The starting design is a 76-residue helical minibinder that rests its second and third helices against carbon monoxide dehydrogenase from Caldivirga. Every structure and outcome here is computed, and none has been measured.

Target sequence: MKLSGQKAWGGEVNLGNLWQLIEGNTLTLVKCVPDTSDIRQIGPQEFEFKIMVQMGPVRGTFNSRVKITSIDRDTGKVTMTLNSKGPGAVMDASITAIIGESGVTYDADVKLTGLLAAVGERIIRNYIDGKLNEFLNNLVKLAKTGQC

Starting binder: SVGEKRKRALNLVEEIKRLIEQEKRERGTSERLEKIEKVLYELEQAVKKENSEKKLDNYYFRLQMLKEIFFAYAAE

This is the structural model for those sequences.
Amino acid sequence: MKLSGQKAWGGEVNLGNLWQLIEGNTLTLVKCVPDTSDIRQIGPQEFEFKIMVQMGPVRGTFNSRVKITSIDRDTGKVTMTLNSKGPGAVMDASITAIIGESGVTYDADVKLTGLLAAVGERIIRNYIDGKLNEFLNNLVKLAKTGQC
Amino acid sequence: SVGEKRKRALNLVEEIKRLIEQEKRERGTSERLEKIEKVLYELEQAVKKENSEKKLDNYYFRLQMLKEIFFAYAAE
Repeated sequence: MKLSGQKAWGGEVNLGNLWQLIEGNTLTLVKCVPDTSDIRQIGPQEFEFKIMVQMGPVRGTFNSRVKITSIDRDTGKVTMTLNSKGPGAVMDASITAIIGESGVTYDADVKLTGLLAAVGERIIRNYIDGKLNEFLNNLVKLAKTGQC
Repeated sequence: SVGEKRKRALNLVEEIKRLIEQEKRERGTSERLEKIEKVLYELEQAVKKENSEKKLDNYYFRLQMLKEIFFAYAAE
């Protein structure tokens, strides 16, 4: 399943501050992911957390691991993997984001198994798109104010 | 008990099978209905061999969600 999109910055953004967080304090960025709890760092650029999901009929706590796999400030590119497991469901994703002065472009390759594979792509797309948009809005706030 | 929890889970499996069979008679099959059937089959096999009450409770919860997924599918 392929997801992609873009979001323009909704106002002035301090990319320098954002890049300092991406390069040096990634935990602060992970704390801006909506609906998460029990966030802990398990390695350089690697985090575990719980995320509460309600995606149509699919509901429950997903145990998730994110790893930032590359950071290239010169090209604005960040890559990451996400592995998430919930009640009868698994999601594995490879995510590429391009961060620029006009906004963020992203692409994800998502593998779904179990109940998530049965729930329907439209429900999955709408849920993921909404959560990614919410996260990007939180990043704008974080870069501007220091808080999500 | 394990036996009671297995029985209620298998009863729900049979209920979902009947719902799927009704849907096939009325509207035929689809790729998404086949995915629902695959998940049901895997849960049935897991329930039959499981001896943990906690895991049987979890399988029952997943079957309840699968039934809701089926009704969402059938309503489209």

On binder helix 2, R32 hydrogen-bonds to the backbone of target A118 and V119, while K35 and V39 lie against target A117 and G114, respectively. On helix 3, F61, R62, M65, L66 and I69 cover a largely nonpolar patch that includes target P57, P87 and L115. Binder E68 forms a salt bridge with target R59.

## Mutant 1: F61->D + L66->Y

Quick check on F61->D + L66->Y: gain, loss or wash?

Result: A large predicted loss against the starting design.

Binder F61 originally lies against target R59 and P87, and binder L66 against target L115. The mutant cannot be placed reliably on the target. Trading a ring for a small charge and enlarging the leucine could each hurt, but their effects cannot be separated.

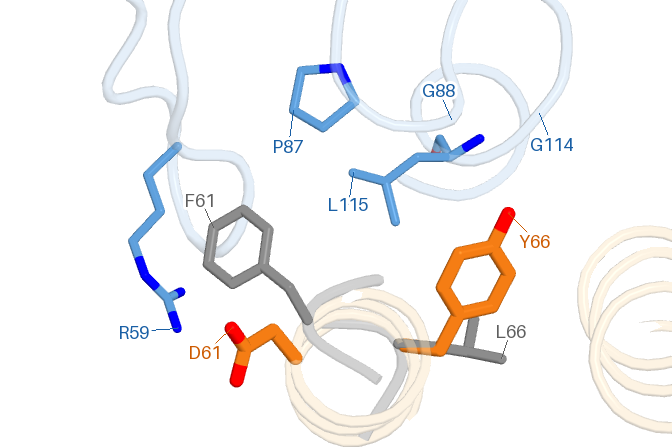
F61->D + L66->Y near target R59, P87 and L115, with old side chains gray, new ones orange and target residues blue. Throughout, dashed lines are the polar contacts of just the one model drawn; the description keeps to bonds found in a majority of the models.

## Mutant 2: L66->I

Is L66->I tolerated without loss of predicted affinity?

Result: No, predicted affinity falls sharply.

Even this isomer swap leaves the binder's placement uncertain. Isoleucine branches closer to the backbone, so leucine's exact shape may matter against target L115 or within the binder's helix. The starting design remains the current lead.

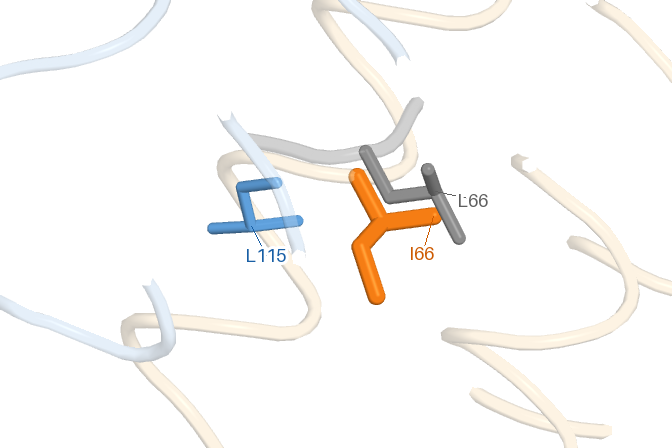
L66->I beside target L115.

## Mutant 3: K35->L

If you tried K35->L, what would you anticipate?

Result: A predicted improvement, and this becomes the current lead.

Both side chains touch target A117, whose methyl group probably suits a nonpolar leucine better than a charged lysine. The gain comes even though binder R32 loses its hydrogen bond to target V119.

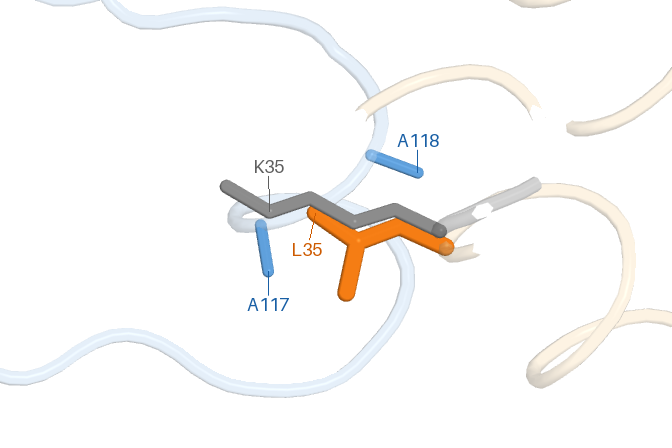
K35->L beside target A117 and A118.

## Mutant 4: V39->I

If we introduce V39->I, should we expect the binder to improve?

Result: Yes, improvement is expected, and I39 joins L35 in the current lead.

Isoleucine keeps valine's contact with target G114 and also reaches L115, suggesting that its extra carbon fills spare room. Binder L35 now touches target A118, and binder R32 regains its hydrogen bond to target V119.

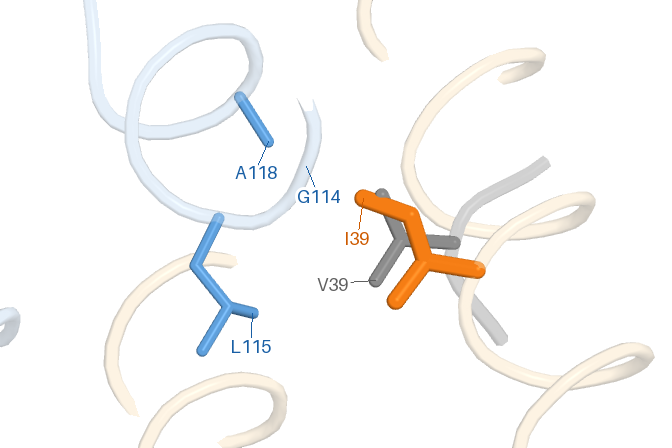
V39->I with target G114, L115 and A118.

## Mutant 5: L35->K + M65->L

Where does L35->K + M65->L stand relative to the current lead?

Result: Far behind it in predicted binding.

The restored lysine only grazes target A117 and A118. Binder L65 keeps methionine's contacts with target R59, P87 and L115 but misses V58. Binder F61 also leaves target R59, although binder I69 and A72 pick up target V58 and P57. Mutant 3 suggests that lysine explains some of the drop, and the share due to L65 is unknown.

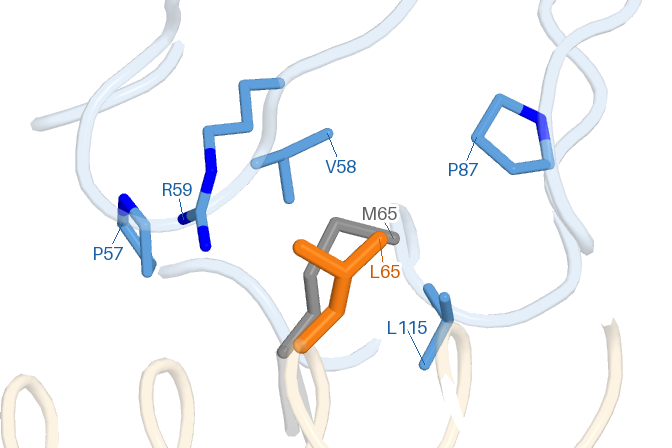
M65->L among target P57, V58, R59, P87 and L115.

## Mutant 6: R62->Y

True or false: R62->Y would outperform the current lead?

Result: False, it is predicted to underperform.

Tyrosine sits against target P87 and G88 as arginine does, but binder F61 loses target P87 and binder I69 loses target V119. The rigid ring may unsettle the seating of helix 3.

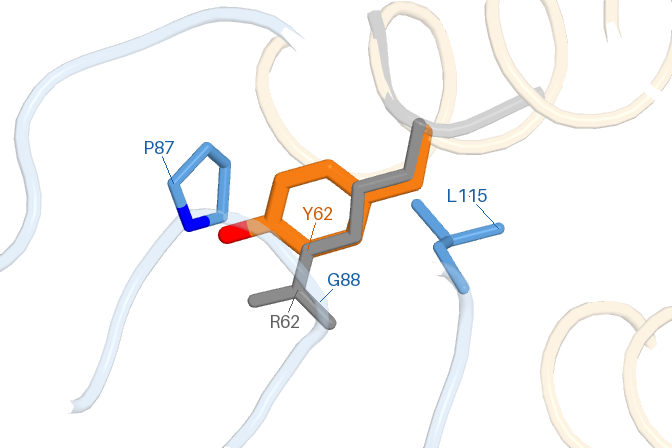
R62->Y near target P87, G88 and L115.

## Mutant 7: F61->Y

Is F61->Y a gain, a loss or a wash?

Result: A predicted loss.

Phenylalanine rests on target R59 and P87, whereas tyrosine merely brushes Q54, and the whole binder shifts. Binder I39 moves from target G114 to P57 and V58, and binder K38 meets target L115. Binder R62 loses target P87, and binder R32 its hydrogen bond to target V119. The added hydroxyl may fit poorly where the ring originally sits.

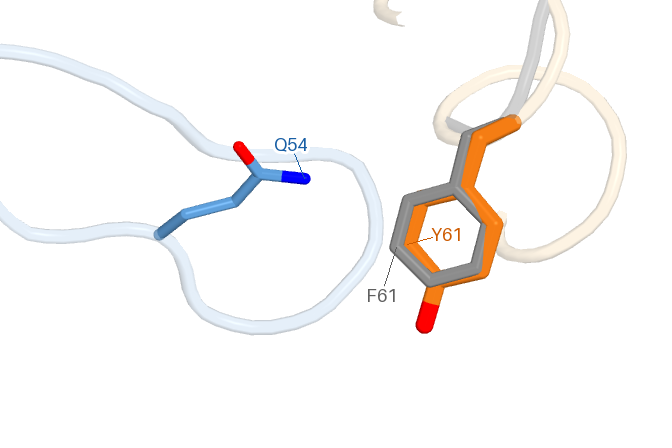
F61->Y near target Q54, with the old binder laid onto the new pose.

## Mutant 8: R62->L

Can the binder take R62->L without losing predicted affinity?

Result: No, some predicted affinity is lost.

Leucine retains arginine's contacts with target P87 and G88, so the contacts do not explain the decline. Together with the tyrosine result, this suggests that hydrophobicity alone is not what the position needs.

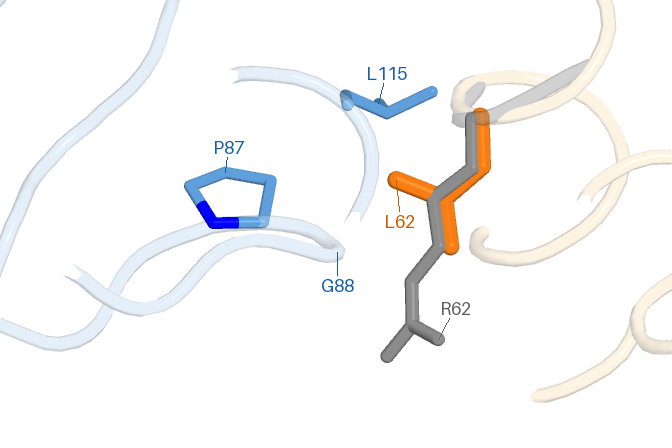
R62->L near target P87, G88 and L115.

## Mutant 9: E68->I

What outcome would you anticipate from E68->I?

Result: A steep decline in predicted binding.

Isoleucine still touches target P57 but cannot form glutamate's salt bridge with target R59. Losing that charge pair is the likely cause, since a hydrocarbon offers nothing to the arginine's positive tip.

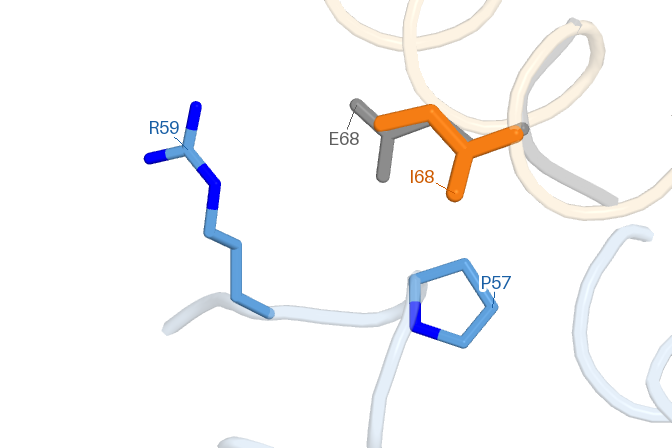
E68->I beside target P57 and R59.

## Mutant 10: E42->D

Should we expect E42->D to improve the binder?

Result: No, expect no meaningful change, and E42 stays.

Neither residue makes a lasting contact with the target. Shortening this helix 2 side chain while keeping its charge seems to matter little.

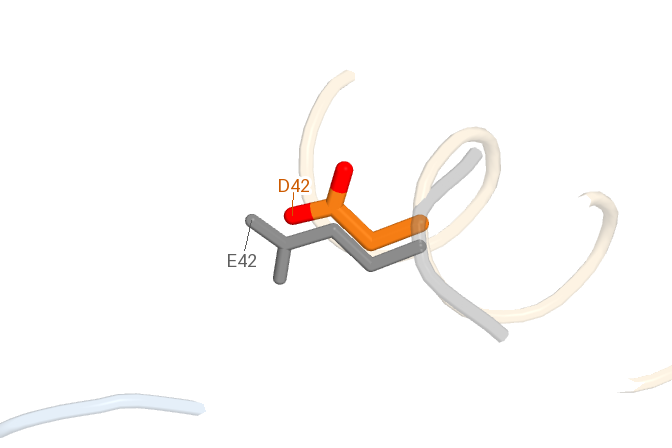
E42->D, with no target residue close enough to draw.

## Mutant 11: L35->M

Where does L35->M place against the current lead?

Result: Behind it in modelled binding.

Methionine touches target A117 and A118 just as leucine does, so the contacts give no clear reason. Its more flexible chain may cost more to hold in place.

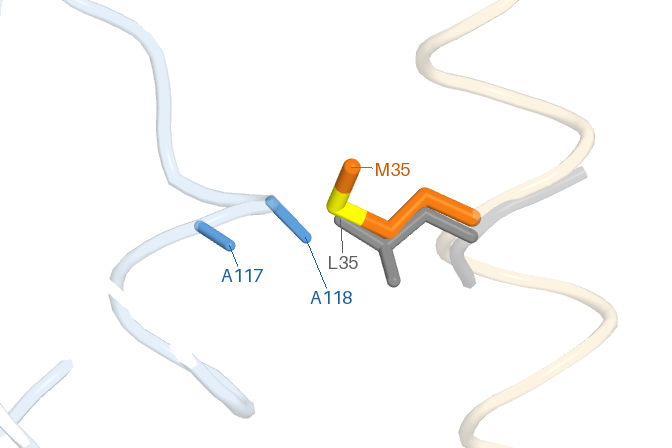
L35->M beside target A117 and A118.

## Mutant 12: R62->Q + A72->L

True or false: R62->Q + A72->L would beat the current lead?

Result: True, it is predicted to do better, and both replacements are carried forward.

Glutamine keeps arginine's contacts with target P87 and G88 and adds L115. Binder A72 has no persistent partner on the target, but the longer leucine reaches target P57 and I123, plausibly extending the nonpolar interface. Neither replacement is tested alone, so neither can claim the gain.

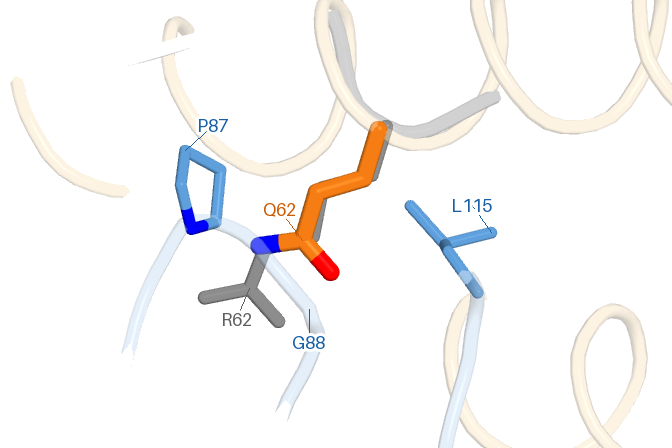
R62->Q with target P87, G88 and L115.

## Mutant 13: E76->D

Quick check on E76->D: gain, loss or wash?

Result: A predicted wash, so E76 stays.

The binder's terminal glutamate only skims target R122, and aspartate has no consistent contact. Such a marginal encounter probably contributes little, even between opposite charges.

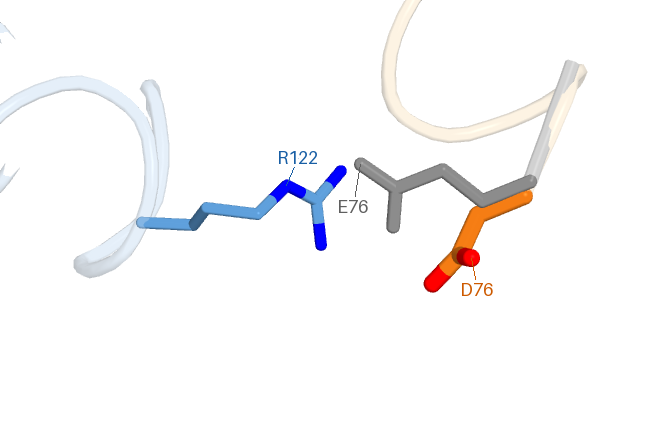
E76->D near target R122.

## Mutant 14: I39->Q + M65->W

Is I39->Q + M65->W tolerated with predicted affinity intact?

Result: No, the predicted loss is large.

Glutamine keeps isoleucine's contacts with target G114 and L115. Tryptophan keeps methionine's with target P57, V58, R59 and L115, adding P87 and a hydrogen bond to the P57 backbone. However, binder L35, F61 and Q62 lose target A117, R59 and G88, respectively. The bulky ring may displace its neighbours, or the polar amide may suit its nonpolar surroundings poorly. New local contacts do not guarantee a better interface.

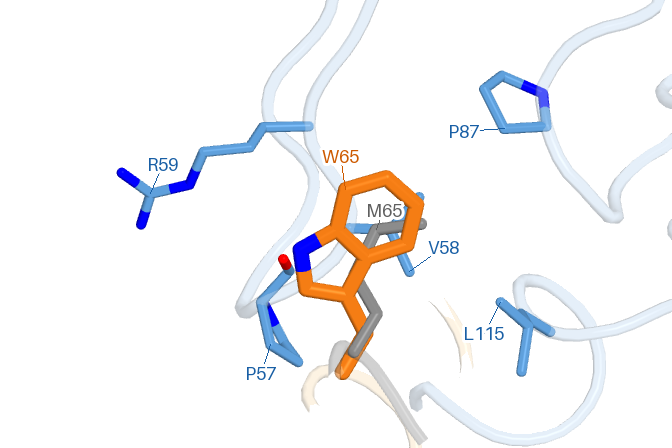
M65->W among target P57, V58, R59, P87 and L115.

## Mutant 15: I69->L

If you tried I69->L, what would you expect?

Result: A decline in predicted binding.

Leucine retains isoleucine's contacts with target P57, L115, A118 and V119 and even adds V58. That leaves the decline unexplained, though isoleucine's branching may fit this surface more snugly.

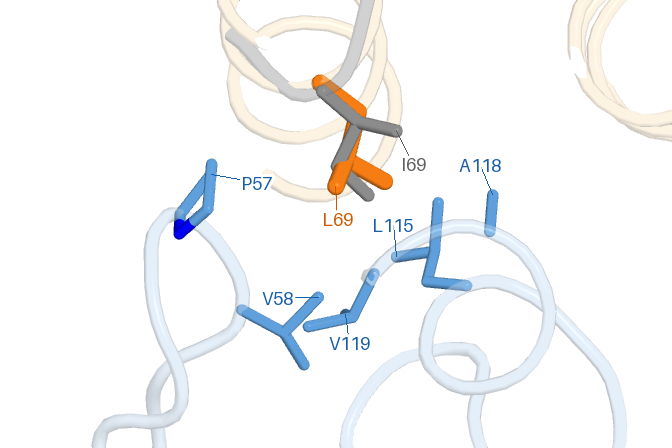
I69->L among target P57, V58, L115, A118 and V119.

## Mutant 16: I69->W + L72->W

If we introduce I69->W + L72->W, should the binder improve?

Result: No, expect a large decline.

In the current lead, binder I69 nestles among target P57, L115, A118 and V119, and binder L72 meets target P57 and I123. With both tryptophans, no dependable bound arrangement emerges. Two large rings a helical turn apart may overcrowd the site, though either could be responsible.

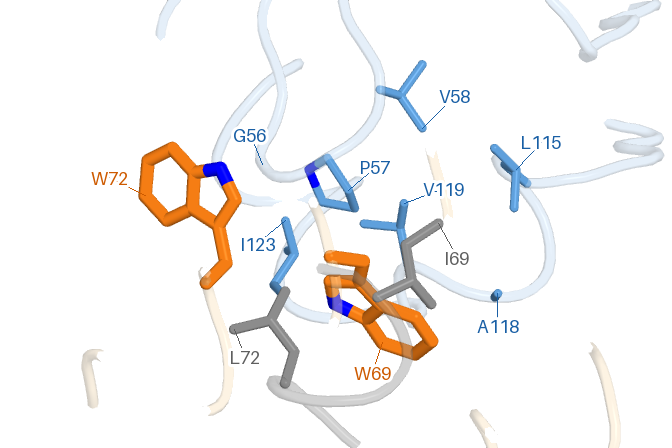
I69->W + L72->W near target P57, L115, A118, V119 and I123.

## What the target wants

The best design is mutant 12, which carries K35->L + V39->I + R62->Q + A72->L. It is predicted to bind far better than the start, with a confidently modelled interface.

Final binder: SVGEKRKRALNLVEEIKRLIEQEKRERGTSERLELIEKILYELEQAVKKENSEKKLDNYYFQLQMLKEIFFLYAAE

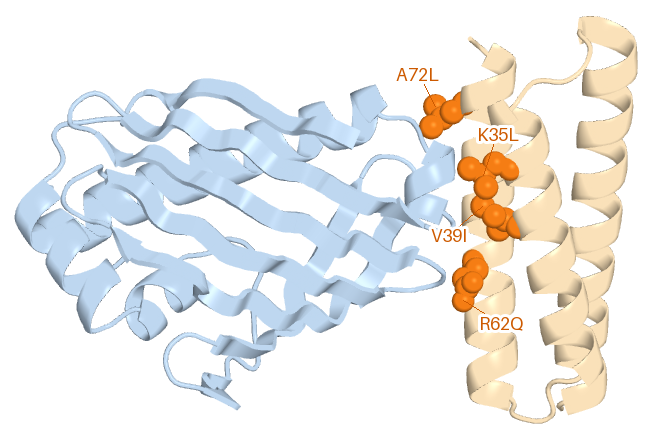
The final complex, with the target pale blue, the binder pale orange and side chains that differ from the start as orange spheres.

The predictions favor medium-sized nonpolar side chains over the target surface formed by P57, L115, A117, A118 and V119. On binder helix 2 that means leucine at 35 and isoleucine at 39, and on helix 3, leucine at 66 and isoleucine at 69. Binder M65, Q62 and L72 also belong to the best interface, though their support comes only from paired replacements.

Around that core, the favored design keeps binder F61 against target R59 and P87, and an acidic E68 paired with target R59. Binder R32, never varied, hydrogen-bonds to the backbone of target A118 and V119.

In the binder, the predictions disfavor lysine or methionine at 35, tyrosine at 61, tyrosine or leucine at 62, giving up the salt bridge at 68, and the tested pairs that put tryptophan at 65, 69 or 72. They also disfavor exchanging leucine and isoleucine at 66 or 69, where shape appears to matter even when hydrophobicity hardly changes.